# Mutating a minibinder against the phage gp6-like head-tail connector protein

The target was the phage gp6-like head-tail connector protein from Alphaproteobacteria: MPDYSILTLKDVKAHLALTADQDEDDMLIQIKLDGAQGMIERLLGYRLRDRFETFDALPAELREAILQLTAWWYENREAVADRGAPLPFGVQDIIDAHRDWTF

The starting design was an 87-residue minibinder: SLEEDMRELKQVILQPLSFAEQLVRMAGGRSKRMEEILEQIREVVEEAMKDDISPVDLISSFVRAMRLYHQMLPAFREVLEAMAANN

Folding the sequences together gives this model.
């Protein structure tokens, strides 16, 4: 069975504030997750699966590195498609919510 | 290759610095906390850009830079809320 990713799609979606029902980008997120894990493993010089038996055995810093890198690439997947890219990680939403502070 | 992956991660690390600098400019000097966080991000990035940084230390630098960027977001929200309250 399991070719378990060390992080699951569910974990990444929780970080991105996506519910299980918001699944339009699941394949894209999985691709970014696989790429992020691959990059981290190449930097480490080993596969995480070869050194850590379970998801819980993975050092928290490595989990966070893969999670943050996945999220970063996902949030910037369509950057500059239009004009200026929106500021990532909810910053543009914060700015937009407070634009009416000068009326 | 390892060298290309290192280069790519160094480029990724520069992005939270760039965005943090934008946020501090938008805050217009209204938040000492944001300026302190920006300086910490700069220190992390400076270490990350050293030619002799190890891959493990570069991963750690990335995590620290992202943590600091996320800490700046609530401080930025407070600035925007204070500006709105003055209108």
């Amino acid at each position: 069975m399991p070719d378990y990713s060390i992080l699951t799609l569910k974990d990444v979606k929780a970080h991105l504030a996506l519910t299980a029902d918001q699944d339009e980008d699941d394949m894209l997120i999985q691709i970014k997750l696989d790429g992020a894990q691959g990059m981290i493993e190449r930097l480490l010089g080993y596969r995480l699966r070869d050194r850590f038996e379970t998801f819980d055995a993975l050092p928290a810093e490595l989990r966070e590195a893969i999670l943050q890198l996945t999220a970063w690439w996902y949030e910037n997947r369509e950057a500059v498609a239009d004009r200026g890219a929106p500021l990532p990680f909810g910053v543009q939403d914060i700015i937009d919510a407070h634009r009416d502070w000068t009326f | 290759s390892l060298e290309e992956d290192m280069r790519e991660l160094k480029q990724v690390i520069l992005q939270p610095l760039s965005f943090a600098e934008q946020l501090v400019r938008m805050a217009g000097g209204r938040s000492k906390r944001m300026e302190e966080i920006l300086e910490q991000i700069r220190e992390v990035v400076e270490e990350a850009m050293k030619d002799d940084i190890s891959p493990v230390d570069l991963i750690s630098s990335f995590v620290r830079a992202m943590r600091l960027y996320h800490q700046m977001l609530p401080a930025f929200r407070e600035v925007l809320e204070a500006m709105a309250a003055n209108n």

All structures and binding effects described here came from computational prediction, and none was measured in a lab.

1. Q15M and P55R came first. In binder helix 1, Gln15 lay against target Trp72 and hydrogen-bonded to it, while Pro55 in helix 3 touched target Leu43. As modeled, the pair appeared to impair binding, so the starting design remained the reference. The variant could not be placed reliably on the target, leaving no contacts to explain the loss.

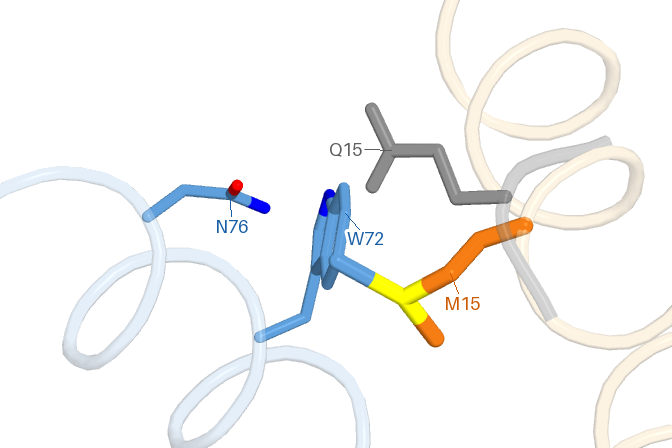
Q15M beside target Trp72 and Asn76, with the old side chain gray, the new one orange and target residues blue. Each close-up shows one of several predicted models, with close polar atoms joined by dashes; the text goes by what most predictions agree on, which may be fewer bonds.

2. F19A and F76L replaced two aromatics: Phe19 (helix 1), against target Trp72, Leu87 and Pro88, and Phe76 (helix 3), against target Ile95. The predicted verdict was neutral, and neither mutation was kept. Ala19 only grazed target Leu87, and Leu76 met Ile94 instead, suggesting that neither ring was essential.

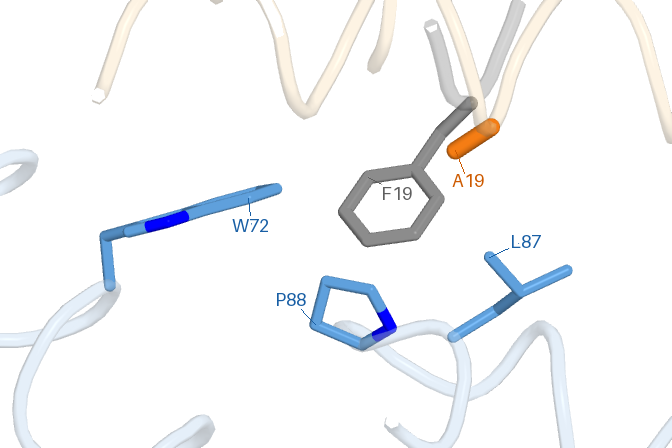
F19A with target Trp72, Leu87 and Pro88.

3. M6E and V12F altered helix 1, where Met6 touched target Leu43 and Val12 touched Leu69 and Trp72. The variant was predicted to bind less avidly than the reference and was dropped. Phe12 added target Trp73, but Glu6 hardly reached Leu43. A carboxylate is a poor partner for leucine, though the larger ring may also have been a burden.

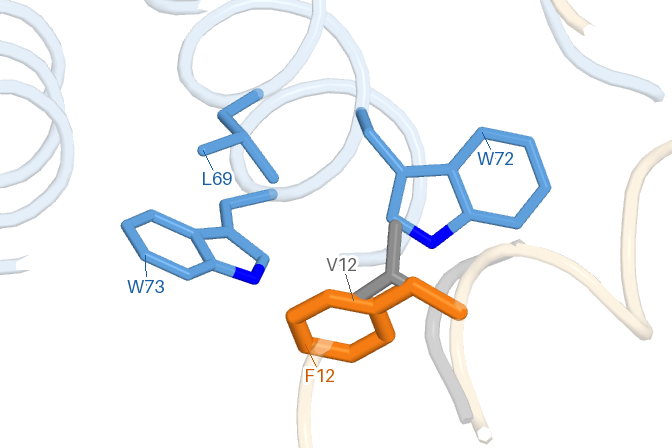
V12F with target Leu69, Trp72 and Trp73.

4. S60T, F62L and R77V all fell in helix 3. Ser60 hydrogen-bonded to target Glu61, Phe62 covered target Ala65, Gln68 and Leu69, and Arg77 leaned on target Ile94. The computed association was weaker, and the reference stayed. No dependable bound arrangement emerged, so the contacts could not identify a cause.

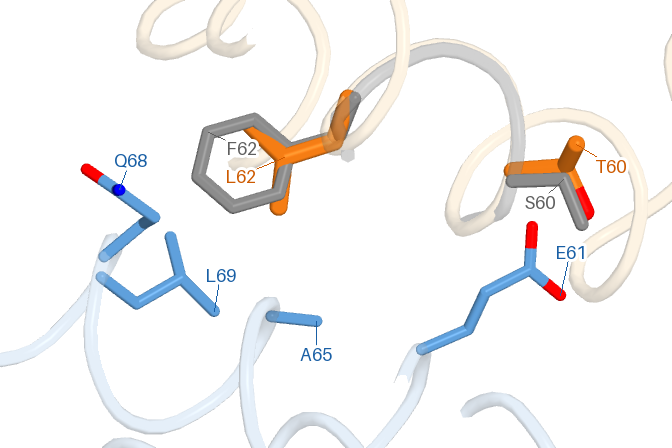
F62L and S60T with target Glu61, Ala65, Gln68 and Leu69.

5. M66L and L80Y changed helix 3, where Met66 spanned target Gln68, Trp72 and Phe89, and Leu80 met target Ile94, Ile95 and His98. They made predicted binding no different and were not kept. Leu66 retained only Trp72, while Tyr80 kept its predecessor's partners. Gains elsewhere, including a hydrogen bond from binder Tyr69 to the target's Phe89 backbone, may have offset the losses.

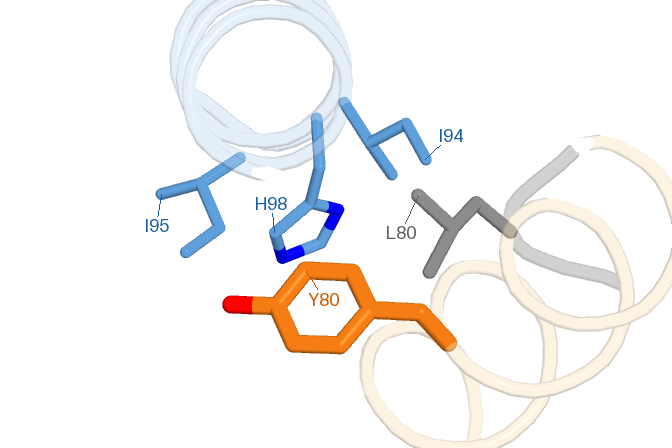
L80Y with target Ile94, Ile95 and His98.

6. L73I, L80M and A84M lay toward the end of helix 3. Leu73 touched target Val91, Leu80 touched target Ile94, Ile95 and His98, and Ala84 touched target Trp101. The effect on modeled binding was positive, and this became the reference. Ile73 added target Phe89, Met80 traded Ile95 for Phe103, and Met84 reached both His98 and Trp101. Flexible methionines plausibly suited the target's aromatic tail, although no mutation was tested alone.

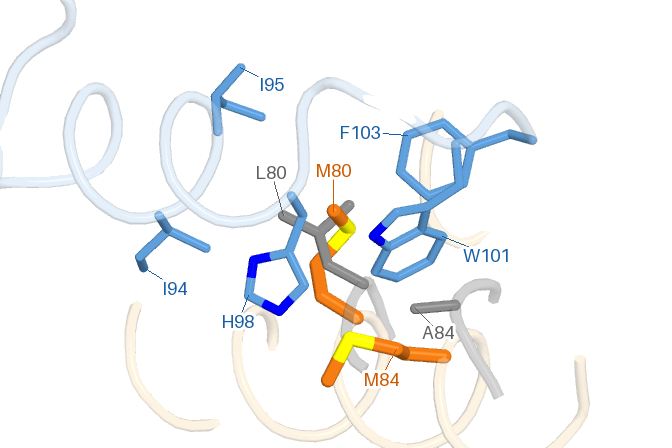
L80M and A84M with target Ile94, Ile95, His98, Trp101 and Phe103.

7. M6H and V63A replaced Met6 (helix 1), on target Leu43, and Val63 (helix 3), on target Glu61, Glu64 and Ala65. In the model they impaired binding severely, and both were discarded. His6 scarcely met Leu43, Ala63 lost Glu61, and binder Arg67 lost its salt bridge to target Glu64. Thinner nonpolar packing at either site could have been responsible.

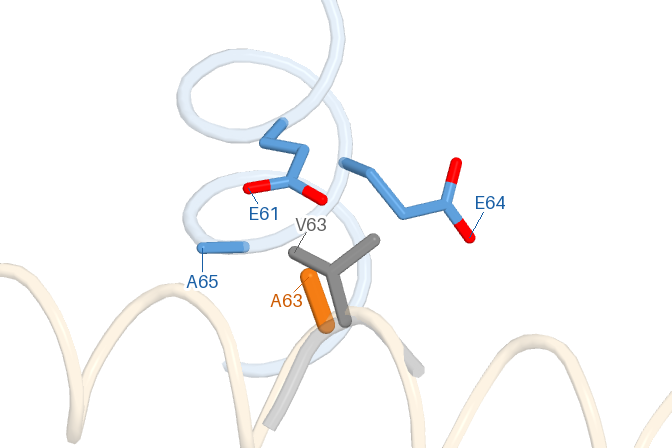
V63A with target Glu61, Glu64 and Ala65.

8. L9W and M83T changed Leu9 (helix 1), which only brushed target Leu43 and Leu69, and Met83 (helix 3), which rested on target Trp101 and Phe103. The computed verdict was neutral, so the reference stood. Trp9 contacted target Met39, Ile40, Leu43 and Leu69 and hydrogen-bonded to the Met39 backbone. Thr83 had no lasting partner, however, and some neighboring helix 1 contacts disappeared, so gains and losses may have canceled.

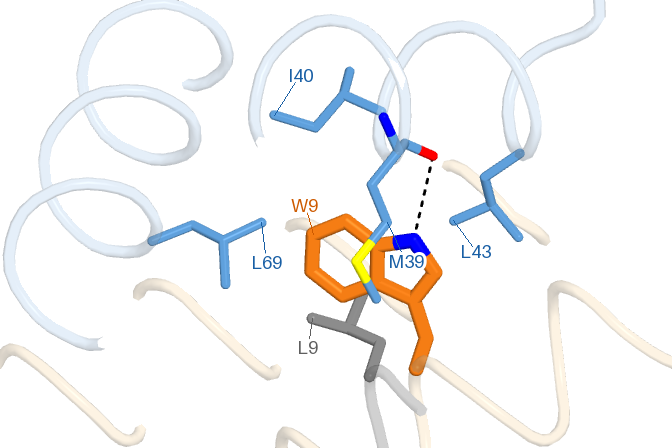
L9W with target Met39, Ile40, Leu43 and Leu69.

9. P16I and F19K sat in helix 1. In the reference, Pro16 touched target Trp72 and Phe89, and Phe19 touched target Leu87, Pro88, Phe89 and Val91. The variant was expected to bind more avidly and became the new reference. Both new side chains met Trp72, with Lys19 also lying along Leu87 and Pro88. Binder Leu9, Gln22 and Tyr69 gained target Met39, Leu87 and Pro88, respectively. Removing a mid-helix proline may have let the helix settle better, but that mutation was not isolated.

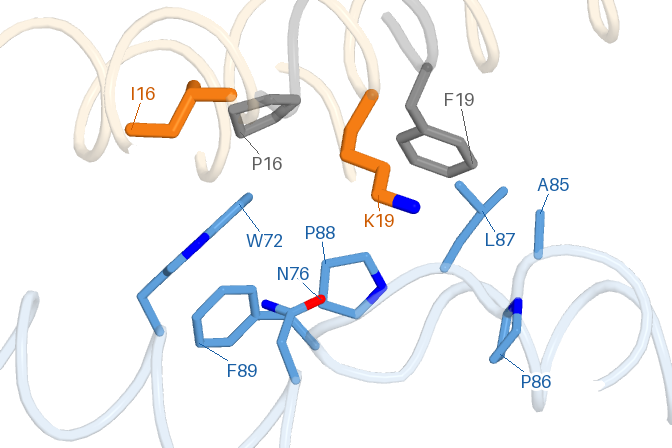
F19K and P16I with target Trp72, Asn76 and the loop from Ala85 to Phe89.

10. I16F and F76L replaced Ile16 (helix 1), on target Trp72, and Phe76 (helix 3), on target Val91 and Ile95. The predicted association was far weaker, and the pair was rejected. Phe16 still met Trp72, Leu76 only skimmed Val91, and binder Lys19 and Gln22 lost target Pro88 and Leu87, respectively. Since F76L had been tolerated in trial 2, bulk at position 16 seemed the likelier problem, though the backgrounds differed.

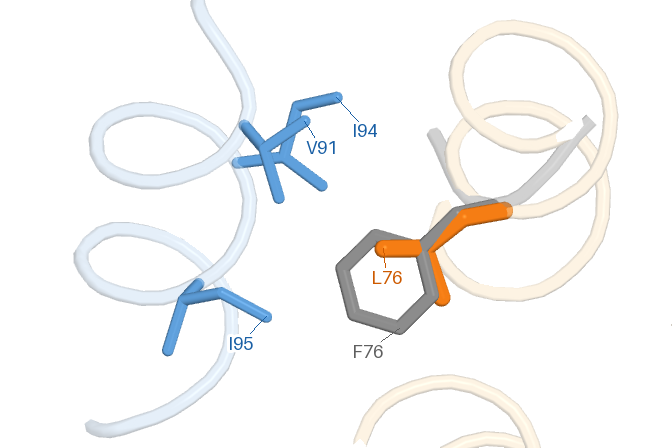
F76L with target Val91, Ile94 and Ile95.

11. K19R and M26E changed helix 1, where Lys19 touched target Trp72, Leu87 and Pro88, and Met26 touched target Ile95. They made no real difference to computed binding and were left behind. Arg19 kept Trp72 and exchanged the loop contacts for a hydrogen bond to target Asn76, while Glu26 found no stable partner. Either that bond compensated or the lost contacts mattered little.

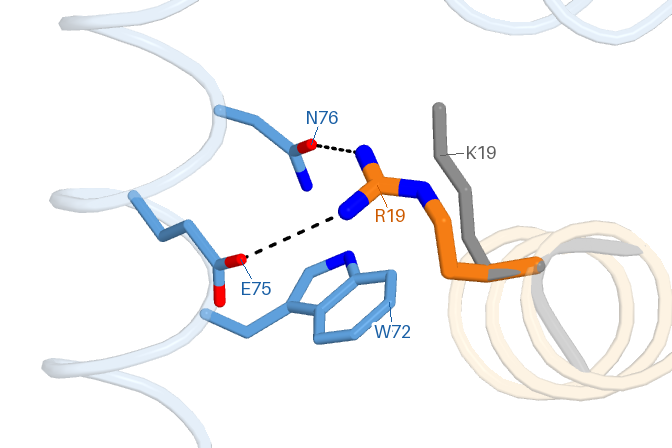
K19R with target Trp72, Glu75 and Asn76, the old binder overlaid on the new pose.

12. V12I and M80L were conservative swaps of Val12 (helix 1), on target Trp72, and Met80 (helix 3), on target Ile94 and Trp101. The predicted effect was neutral, and the reference stayed. Ile12 added target Trp73, Leu80 shifted to Ile95, and binder Gln15 lost its hydrogen bond to Trp72. Both sites apparently accepted a similar nonpolar side chain.

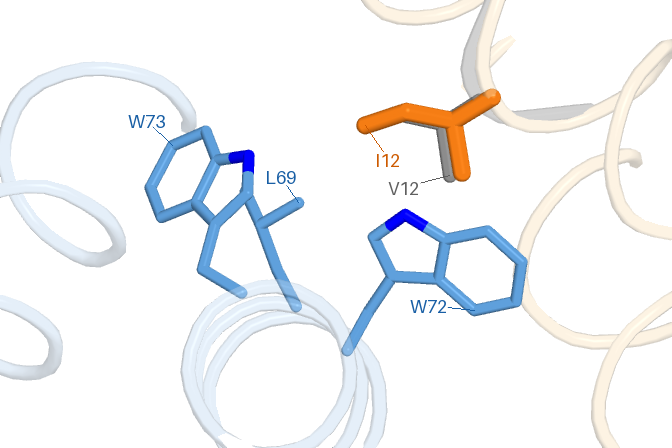
V12I with target Leu69, Trp72 and Trp73.

13. D5T, L9H and H70I came together. In helix 1, Asp5 formed a salt bridge with target Arg42 and touched Met39 and Leu43, while Leu9 met Met39. In helix 3, His70 hydrogen-bonded to target Gln68 and touched Phe89. The modeled trio appeared to impair binding greatly and was dropped. Thr5 touched target Arg42 and Leu43, His9 met Leu43, and Ile70 met Trp72. Losing both the salt bridge and the hydrogen bond was a plausible cause.

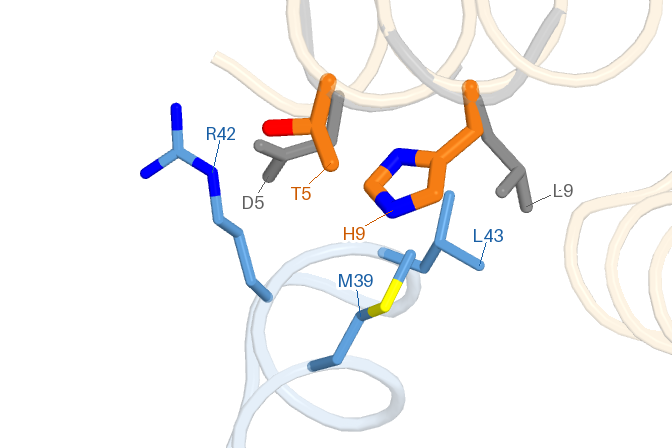
D5T and L9H with target Met39, Arg42 and Leu43, the old binder overlaid on the new pose.

14. V63K and H70N changed helix 3, where Val63 sat on target Glu61, Glu64 and Ala65, and His70 engaged target Gln68 and Phe89. The predicted verdict was unfavorable, so neither was kept. Lys63 touched Glu61 and Ala65 without forming a salt bridge, Asn70 hardly reached the histidine's partners, and binder Ser60 lost its hydrogen bond to Glu61. Asparagine may have been too short, and the added charge brought no evident compensation.

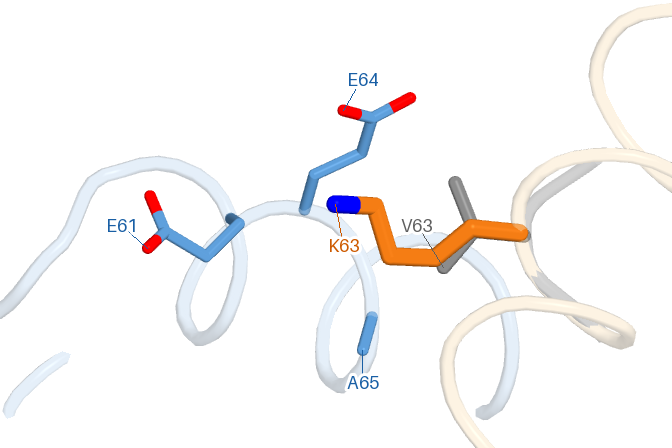
V63K with target Glu61, Glu64 and Ala65.

15. E8Q and Q22A altered helix 1, where Glu8 touched target Met39 and Gln22 touched target Leu87. The variant was expected to bind about as well as the reference, which was retained. Gln8 still met Met39, although binder Leu9 lost it, and Ala22 made no persistent contact. Neither the charge at 8 nor the reach at 22 seemed important.

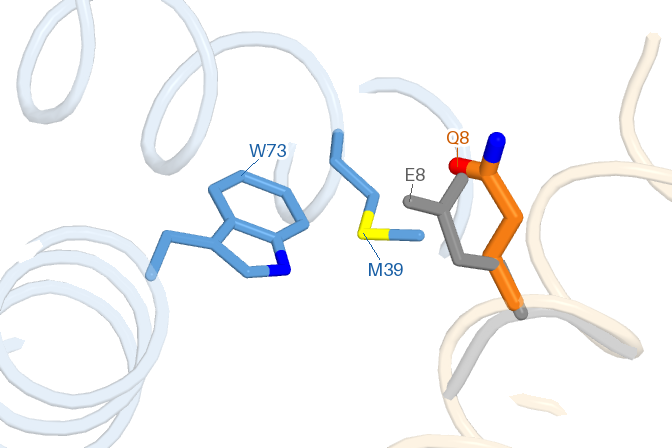
E8Q with target Met39 and Trp73.

16. V63M and M83V replaced two helix 3 residues: Val63, on target Glu61, Glu64 and Ala65, and Met83, on target Trp101. The modeled association was about as strong as before, and the reference stayed. Met63 traded target Glu61 for Gln68, and Val83 moved to His98. Binder Ser60 again lost its hydrogen bond, suggesting that the bond was dispensable.

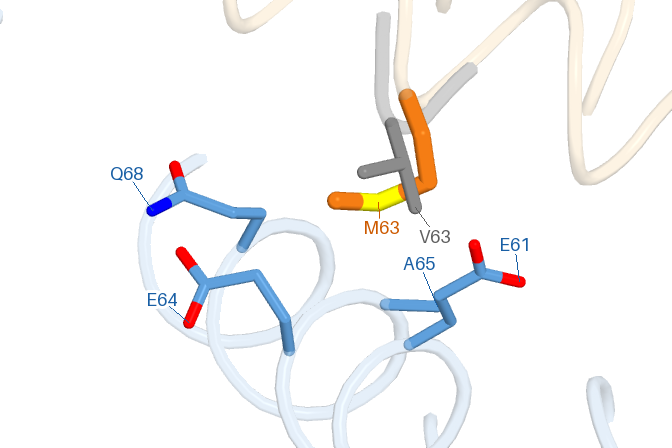
V63M with target Glu61, Glu64, Ala65 and Gln68.

17. L23Y and M66H changed Leu23 (helix 1), on target Val91, and Met66 (helix 3), on target Gln68, Trp72 and Phe89. They made predicted binding weaker and were discarded. Tyr23 moved to target Pro88, His66 kept only Gln68, and binder Tyr69 left the target loop for Trp72. Leucine at 66 had also shed contacts without a net penalty, so added polarity there or bulk at 23 may have mattered more.

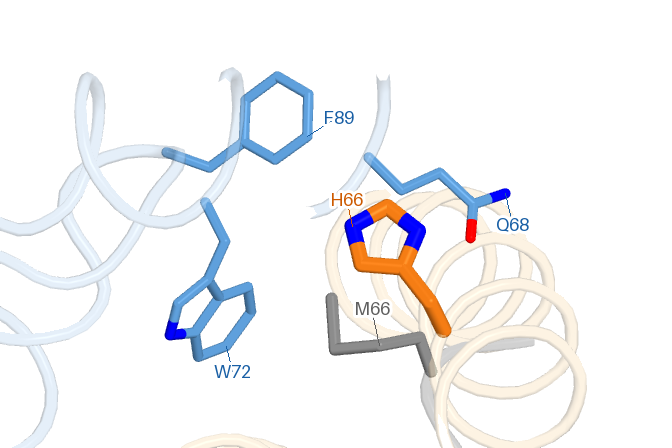
M66H with target Gln68, Trp72 and Phe89.

18. L2M and Y69W replaced Leu2 (helix 1), on target Leu43, and Tyr69 (helix 3), on target Pro88 and Phe89. The computed effect was neutral, and neither was adopted. Met2 kept Leu43, and Trp69 extended its coverage to target Val91. The loop apparently accommodated a larger ring without rewarding it.

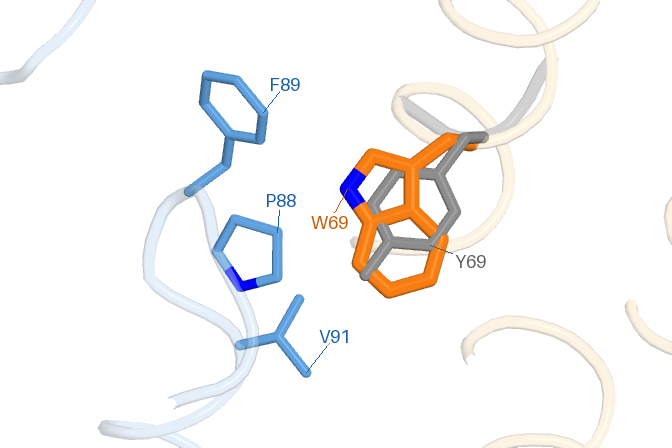
Y69W with target Pro88, Phe89 and Val91.

19. L2R, K19G and F76L spanned helices 1 and 3. Leu2 touched target Leu43, Lys19 touched target Trp72, Leu87 and Pro88, and Phe76 touched target Val91 and Ile95. As modeled, they appeared to leave binding unaffected, and the reference stood. Arg2 and Gly19 made only glancing contacts, and Leu76 moved to target Ile94. Binder Glu8, Val12 and Tyr69 picked up target Trp73, Leu69 and Trp72, respectively, perhaps making up the difference.

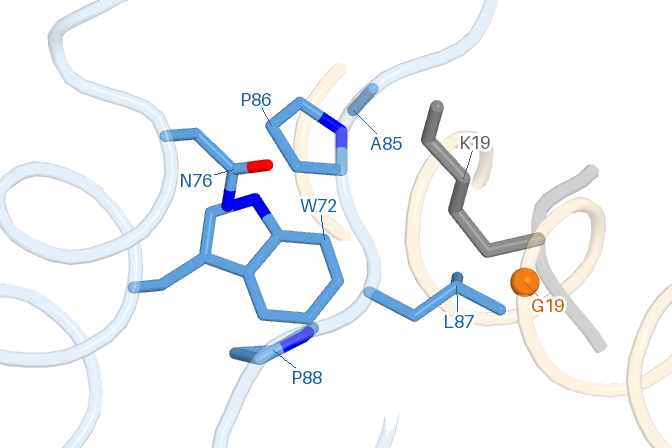
K19G with target Trp72, Asn76 and the loop from Ala85 to Pro88.

The best design overall came from trial 9 and carried P16I, F19K, L73I, L80M and A84M. It was predicted to bind far better than the start, with a confidently modeled interface.

Its sequence was: SLEEDMRELKQVILQILSKAEQLVRMAGGRSKRMEEILEQIREVVEEAMKDDISPVDLISSFVRAMRLYHQMIPAFREVMEAMMANN

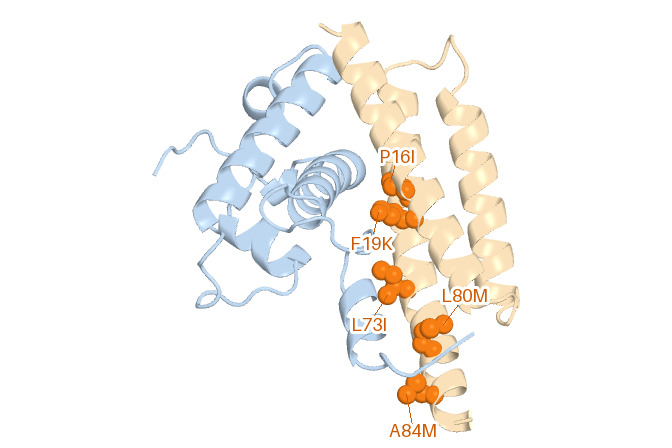
The final complex, with the target pale blue, the binder pale orange and side chains that differ from the start as orange spheres.

The predictions favored a mostly nonpolar face formed by binder helices 1 and 3. At its center, binder Val12, Gln15, Ile16, Lys19 and Met66 surrounded target Trp72. Binder Met6, Pro55 and Ile59 covered target Leu43, while binder Phe62 and Val63 sat over target Ala65. The predicted gains came as sets: Ile16 with Lys19 beside Trp72, and Ile73 with methionines at 80 and 84 along the target's stretch from Val91 to Trp101.

They also favored keeping an acid at binder position 5 for target Arg42 and a histidine at 70 for target Gln68, along with medium-sized nonpolar side chains at 6, 12, 16, 63 and 66. Binder positions 2, 8, 19, 22, 26 and 83 looked more forgiving, and 69 accepted another aromatic.

Predicted losses accompanied polar residues at binder positions 6 or 66, alanine or lysine at 63, aromatics at 12, 16 or 23, and replacement of Asp5 or His70. The combinations that altered Gln15 and Pro55, or Ser60, Phe62 and Arg77, were also disfavored. Every trial combined mutations, so these preferences for individual positions remain inferences.